# Designing a minibinder for the major sperm protein of Meloidogyne

Target, the major sperm protein of Meloidogyne (possibly one domain of it): MRGRAGVQRQRSPSPLRSGFEIVEQVRASPKRLVFNAKGGYDAFILSNDSTGVKYGFKIMSTDNDFFKFTPIIGFLSASSAVKIHVLRERGPQASGDRCEILFKRVDRNMNDPVAVFAGKPVPDCILQVELVTR

Starting binder: EEFESYESLLSEMRKRFKEKGEVEVELLFESDKKPFVFGVEKDRIEEIAEVLAEFLPYAKISFI

The predicted pose of the binder on its target:
């Protein structure tokens, strides 16, 4: 059962909702990207499996000096996917690199993804993708 | 030099692997001041050429 909790900013289920849970239907695949020590390219897909929820997304990484994400901020419409290109510049790997993808439910008419994340909002969901250098 | 397409990028990368045994790409997005430099693995040349072709409207691509 979807749509009744579409404007809530909580990721956890509400026990008062007749036993259904509020589950954000976004995913990232794969969950691990691999790069060469000389730098490289890889990609992951953000998917929205919902039929009626639109999200803004923003990507944060533990080491922004070495990674570029394209797009780094945007929208993920219902029943849609967005490919995220990830470039790693050559250089020494820091252990434990990862990125986080912050999601916020938005009105279908929202058209400014930067505004969605202004003011440090609490995300509705956070996904992680590992960034491994070999 | 200027690259117009997937085919021209792929052709250049294949040439460089044959001649030098390696390929490095310099990718400067219009939105950035500093280029990204990265190496291309031989078994991913076609995939990378596709990606670079996708960036052609937004970036200058050079091979080092």
């Amino acid at each position: 059962m979807r749509g009744r909790a579409g404007v809530q900013r909580q990721r956890s289920p509400s026990p008062l909702r007749s036993g259904f849970e509020i589950v954000e239907q976004v995913r990232a695949s794969p969950k691990r990207l691999v790069f060469n020590a000389k730098g490289g390219y890889d990609a992951f897909i953000l998917s929205n499996d919902s039929t009626g929820v639109k999200y803004g997304f923003k990507i944060m990484s533990t080491d922004n000096d070495f990674f570029k994400f394209t797009p780094i901020i945007g929208f993920l419409s219902a029943s849609s996917a967005v490919k995220i290109h990830v470039l790693r510049e050559r250089g020494p790997q820091a252990s434990g690199d990862r990125c986080e993808i912050l999601f916020k439910r938005v009105d279908r008419n929202m058209n400014d993804p930067v505004a969605v994340f202004a003011g440090k909002p609490v995300p509705d969901c956070i996904l992680q993708v590992e960034l491994v250098t070999r | 030099e200027e690259f117009e397409s997937y085919e021209s990028l792929l052709s250049e990368m294949r040439k460089r692997f044959k001649e030098k045994g390696e390929v490095e790409v310099e990718l400067l997005f219009e939105s950035d001041k500093k280029p990204f430099v990265f190496g291309v693995e031989k078994d991913r040349i076609e995939e990378i050429a596709e990606v670079l072709a996708e960036f052609l409207p937004y970036a200058k691509i050079s091979f080092i």

All structures and outcomes here were predicted by computer and assessed at the binding interface, not measured.

## The binder's first and second strands

The first step was F38R, in the binder's second strand, where the phenylalanine lay against target G39, G40 and L87. By the model's reckoning, the variant bound far more weakly than the starting design, which remained the incumbent, or best design so far. No reliable bound arrangement emerged. Probably a charged side chain suited neither the leucine nor the flat glycine surface.

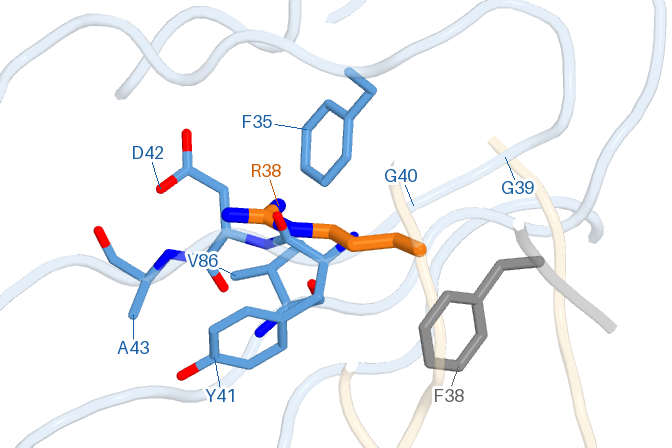
F38R overlaid on the earlier pose near target G39, G40 and Y41, with the old side chain gray, the new one orange and target residues blue. Each close-up shows one of several predicted models, with close polar atoms joined by dashes; some don't hold up in repeat predictions, and the text doesn't count them.

Next came L27M/F36I/I48V. Binder L27 touched target L87, I48 touched target Y41, and F36 rested on target F66, F67, K68, L87, R88 and E89. Predicted affinity fell steeply, and the incumbent stayed. The model could not place the variant with confidence. Losing the broad ring of F36 was a plausible cause, although the three replacements could not be separated.

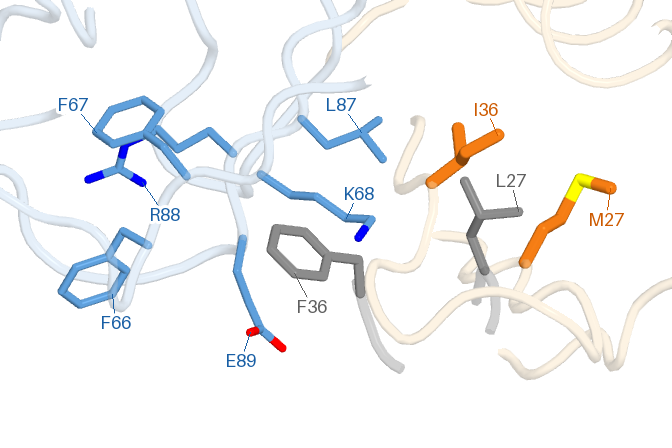
F36I and L27M overlaid on the earlier pose, near target F66, F67, K68 and L87.

## Around target Y41

E47D shortened a glutamate in the binder's second helix that only grazed target Y41. The binder ended up binding far better in the prediction and became the incumbent. D47 packed on Y41 and formed a salt bridge with target K83, so the shorter side chain apparently positioned the same charge more usefully. Binder V51 also reached target L87, while F29 left it, and binder R44 and E54 each lost a hydrogen bond.

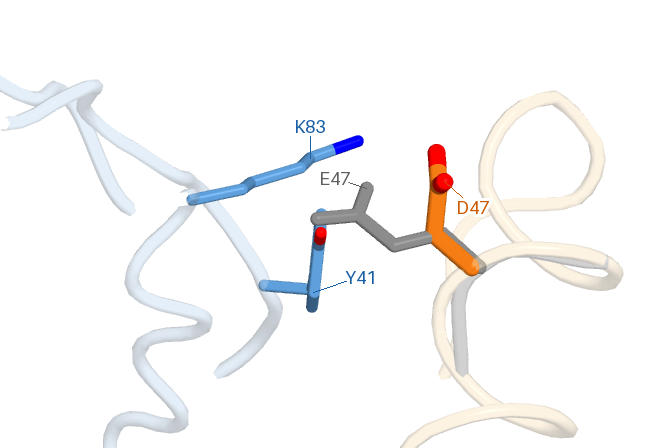
E47D beside target Y41 and K83, with the old binder overlaid on the new pose.

R44I replaced a binder loop arginine that packed on target Y41 and paired with target D42. Binding was judged weaker by the model, and the replacement was dropped. Isoleucine still touched Y41, but the salt bridge disappeared, and new packing by binder E50 and F55 did not compensate. This position seemed to need a polar tip.

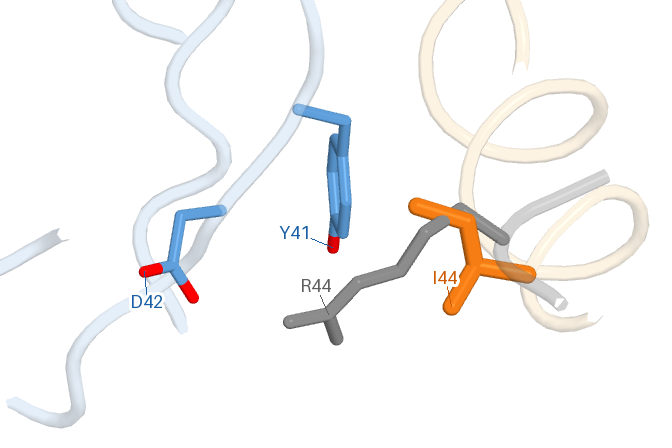
R44I beside target Y41 and D42.

E1Q/R44K changed the same arginine along with the binder's first residue, which had no stable target contact. The computed effect on binding was favorable, making this variant the incumbent. K44 had no salt bridge to target D42, but it packed on target Y41 and hydrogen-bonded to its backbone, a bond unavailable to isoleucine's side chain. Q1 stayed uninvolved, so lysine was the likelier contributor, though it was not tested alone.

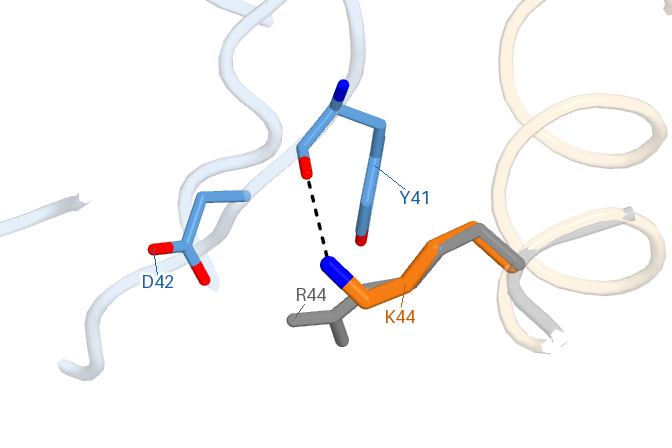
R44K beside target Y41 and D42.

## The second helix and the strand backbone

In E22L/F55Y, binder loop residue E22 had only brushed target K38, and helical F55 had lightly touched target T70 and L87. The model reckoned this a far weaker binder than the incumbent, and it was discarded. Y55 gained a hydrogen bond to T70, but L22 made no lasting contact, and binder V37 stopped packing on target R90. These modest shifts did not clearly explain so large a loss.

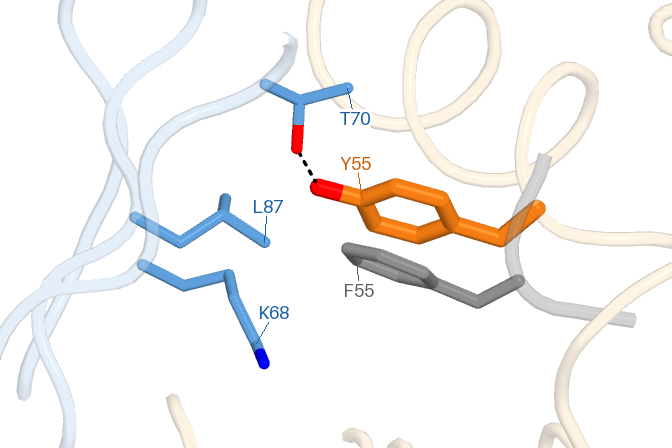
F55Y among target K68, T70 and L87.

L28P/V37I altered two binder strands. L28 had no stable target contact, whereas V37 made backbone hydrogen bonds with target E89 and R90 and packed on R90. Computed affinity fell, leaving the incumbent in place. I37 kept all those contacts, and binder E41 and F55 even gained some. Suspicion therefore fell on proline, which lacks a backbone amide hydrogen and tends to disrupt strands.

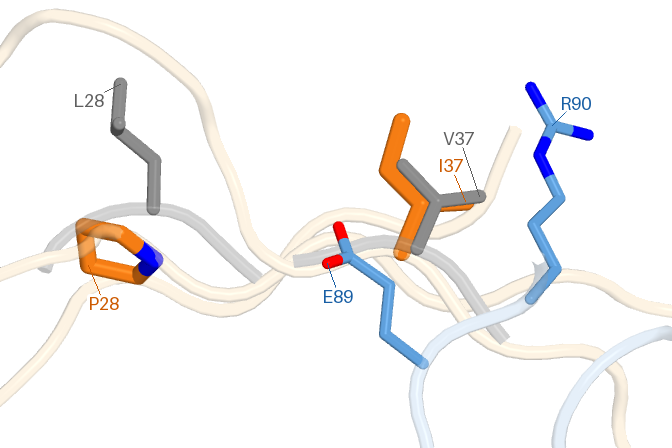
V37I and L28P, shown with target E89 and R90.

G39T added a side chain to a binder glycine that shared a backbone hydrogen bond with target K38. In the model, the variant bound about as well as before and was not adopted. Threonine retained that bond, added another to K38's backbone and packed on the lysine, while binder V51 lost contact with target Y41. The gains and the loss may have canceled.

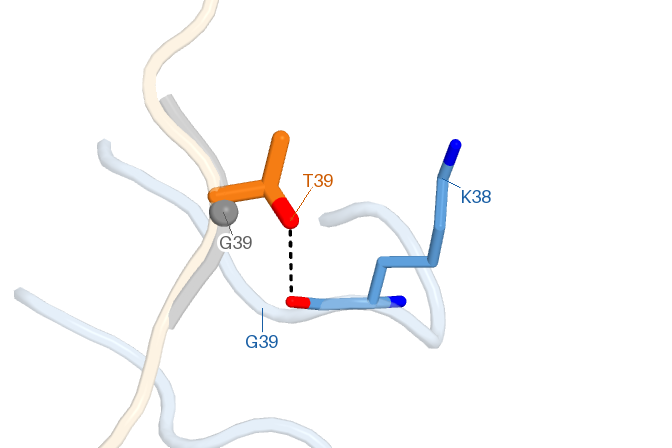
G39T beside target K38 and G39.

G39Q/E54L/F55N combined a replacement at that glycine with two in the second helix, where E54 skimmed target T70 and F55 skimmed T70 and L87. The prediction was for improved binding, and this became the incumbent. Q39 kept the backbone bond and packed on target K38, L54 packed on T70, and N55 hydrogen-bonded to T70. Binder D32 also gained a salt bridge with target K68, and binder E41 engaged target G40 and Y41. A better fit around T70 may have helped, but no single replacement could be credited.

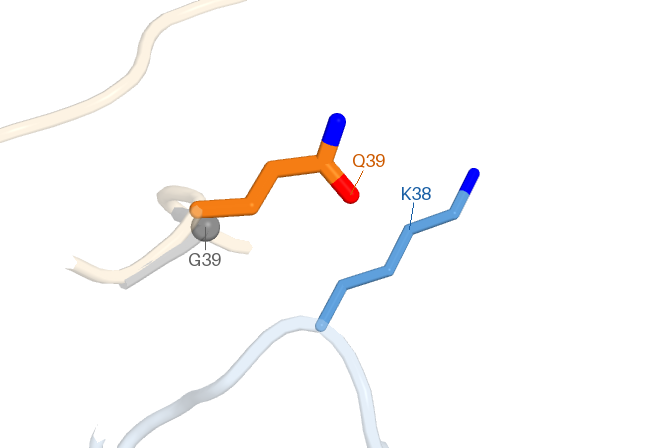
G39Q beside target K38.

## Near target R90 and K38

Y6K/I64R replaced residues in the binder's first helix and third strand, neither in steady contact with the target. The predicted effect on binding was negligible, so the incumbent stood. K6 remained uninvolved, and R64 came near target R90. Any repulsion between the arginines was apparently mild.

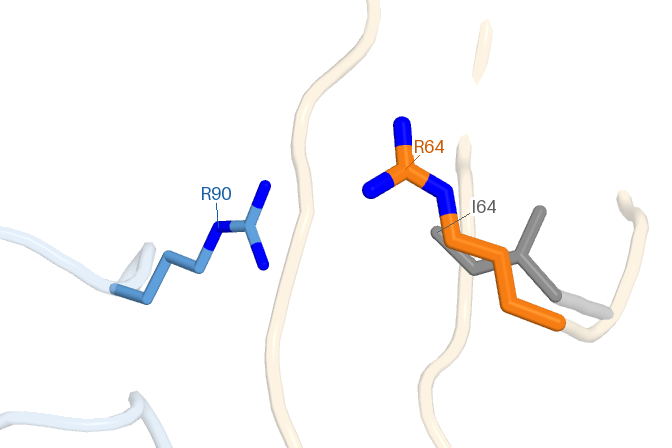
I64R near target R90.

Q39E/I64R paired the same terminal replacement with a change to the binder glutamine that packed on target K38 and bonded to its backbone. By the model's estimate, the variant merely matched the incumbent and was set aside. E39 preserved both contacts, R64 again approached target R90, and binder E41 came off target G40. The backbone bond, which needs no particular side chain, probably mattered most at position 39.

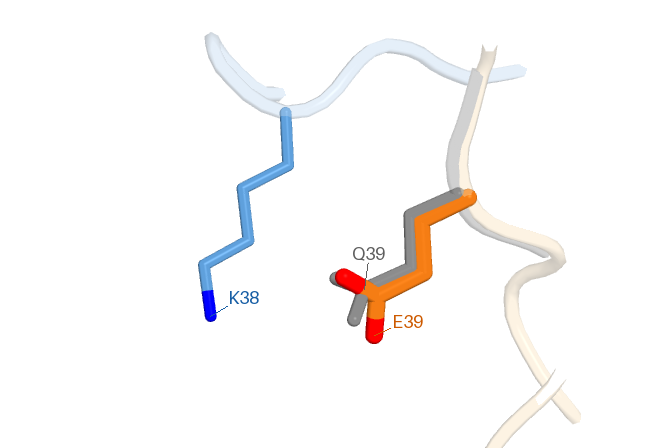
Q39E beside target K38.

## The aromatic pair and the helical face

F36Y/F38K changed both phenylalanines of the binder's second strand. F36 occupied its patch at target F66–K68 and L87–E89, while F38 touched target G39 and L87. Modelled affinity dropped sharply, and the variant was rejected. No dependable complex was predicted. Lysine likely repeated arginine's problem of charge at position 38, leaving the effect of tyrosine's hydroxyl unknown.

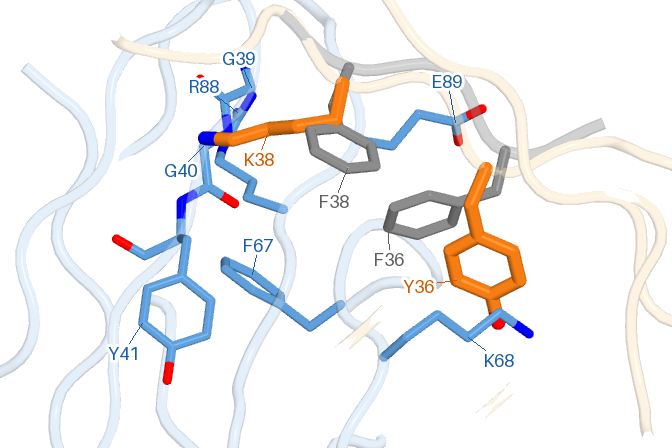
F36Y and F38K overlaid on the earlier pose, near target G39, G40, F67 and K68.

In L54K/I61V, binder L54 had packed on target T70, and third-strand I61 had no persistent target contact. Binding was expected to end up much as before, and the incumbent was retained. K54 packed on both T70 and target H85, while V61 stayed uninvolved. Lysine's long hydrocarbon stem presumably stood in for leucine.

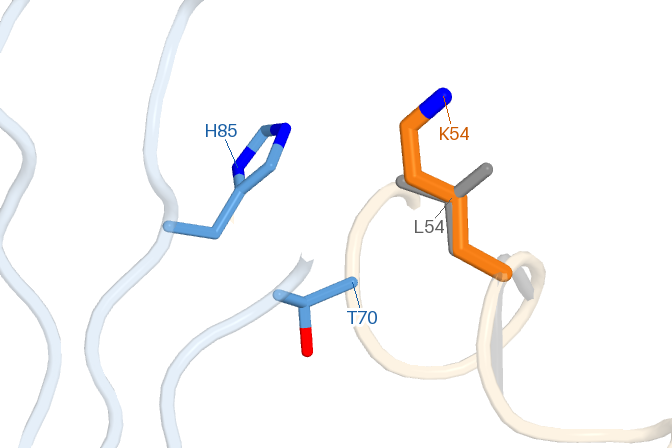
L54K beside target T70 and H85.

## The K38 edge and the L87 patch

Q39E was then tried alone, at the binder glutamine lying against target K38. The model called binding essentially unchanged, and glutamine stayed. The backbone bond and packing survived, while binder E41 again left target G40. A negative charge beside this lysine evidently offered little advantage.

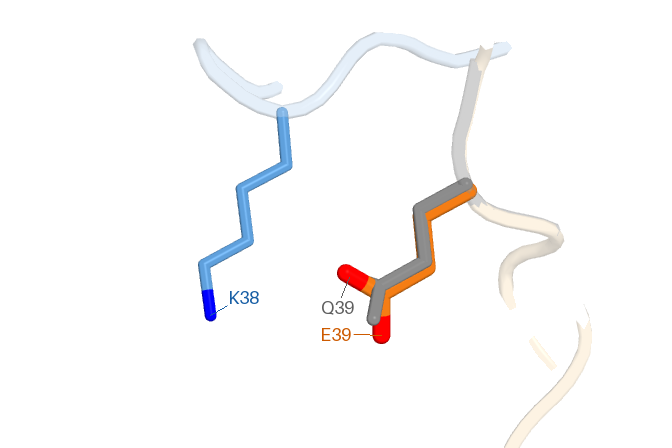
Q39E on its own, beside target K38.

F36I/E50R/N55Q replaced the binder's broadly packed phenylalanine, a helical glutamate resting on target H85, and the asparagine bonded to target T70. The computed effect was strongly unfavorable, and none was carried forward. Q55 kept the hydrogen bond, but R50 lost contact and I36 touched only target E89. The salt bridge from binder D32 to target K68 and the backbone bond from binder V37 to E89 also vanished. Isoleucine was probably too small to cover the patch, though R50 may have shared the blame.

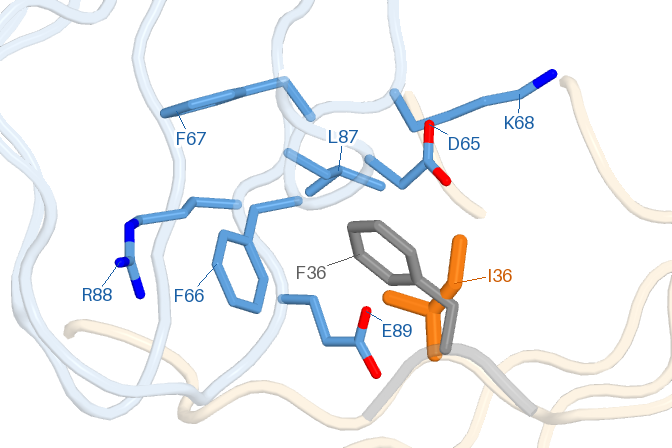
F36I near target F66, F67, K68, L87 and E89.

L27V/Q39E shortened a binder leucine that scarcely reached target L87 and again replaced the glutamine against target K38. The model rated the variant about equal to the incumbent, which was kept. V27 lost its contact, binder E41 left target G40, and E39 added a salt bridge with K38. None of these contacts appeared decisive.

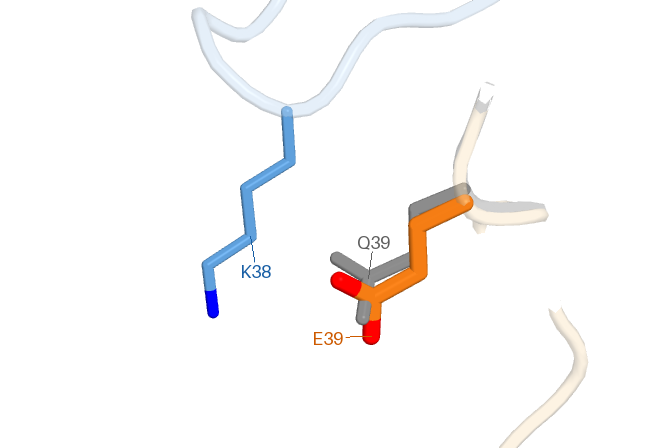
Q39E, from the L27V/Q39E variant, beside target K38.

## What the target wants

The best design carried E1Q/G39Q/R44K/E47D/E54L/F55N and was predicted to bind far better than the starting binder, with a confidently modelled interface.

Final binder: QEFESYESLLSEMRKRFKEKGEVEVELLFESDKKPFVFQVEKDKIEDIAEVLALNLPYAKISFI

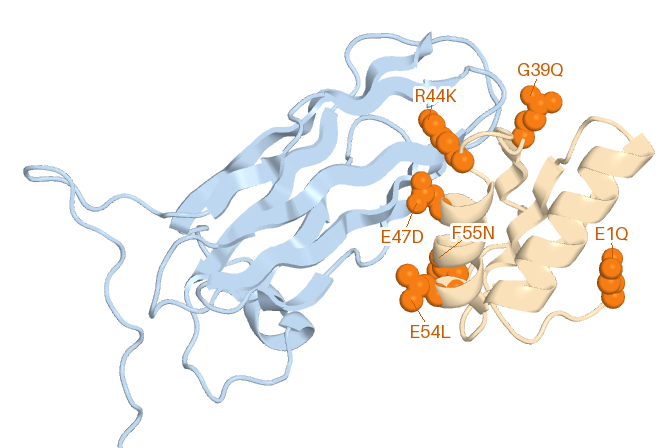
The final complex, with the target pale blue, the binder pale orange and side chains changed from the start as orange spheres.

The predictions favored a second binder strand with phenylalanines at 36 and 38, flanking target L87, and backbone bonds from positions 37 and 39 to target E89, R90 and K38. Position 39 accepted several side chains. Around target Y41, they favored aspartate at binder 47, reaching target K83, and a polar residue such as lysine at 44, with I48 and V51 supplying nonpolar packing. Target T70 was served by leucine or lysine at binder 54 and asparagine at 55. Binder E24 and D32 paired with target R90 and K68, although neither was varied.

The clearest things to avoid, by these predictions, were positive charge at binder 38 and isoleucine at 44. Replacing F36, putting proline at 28 and E22L/F55Y also accompanied losses, but those replacements were never tested singly.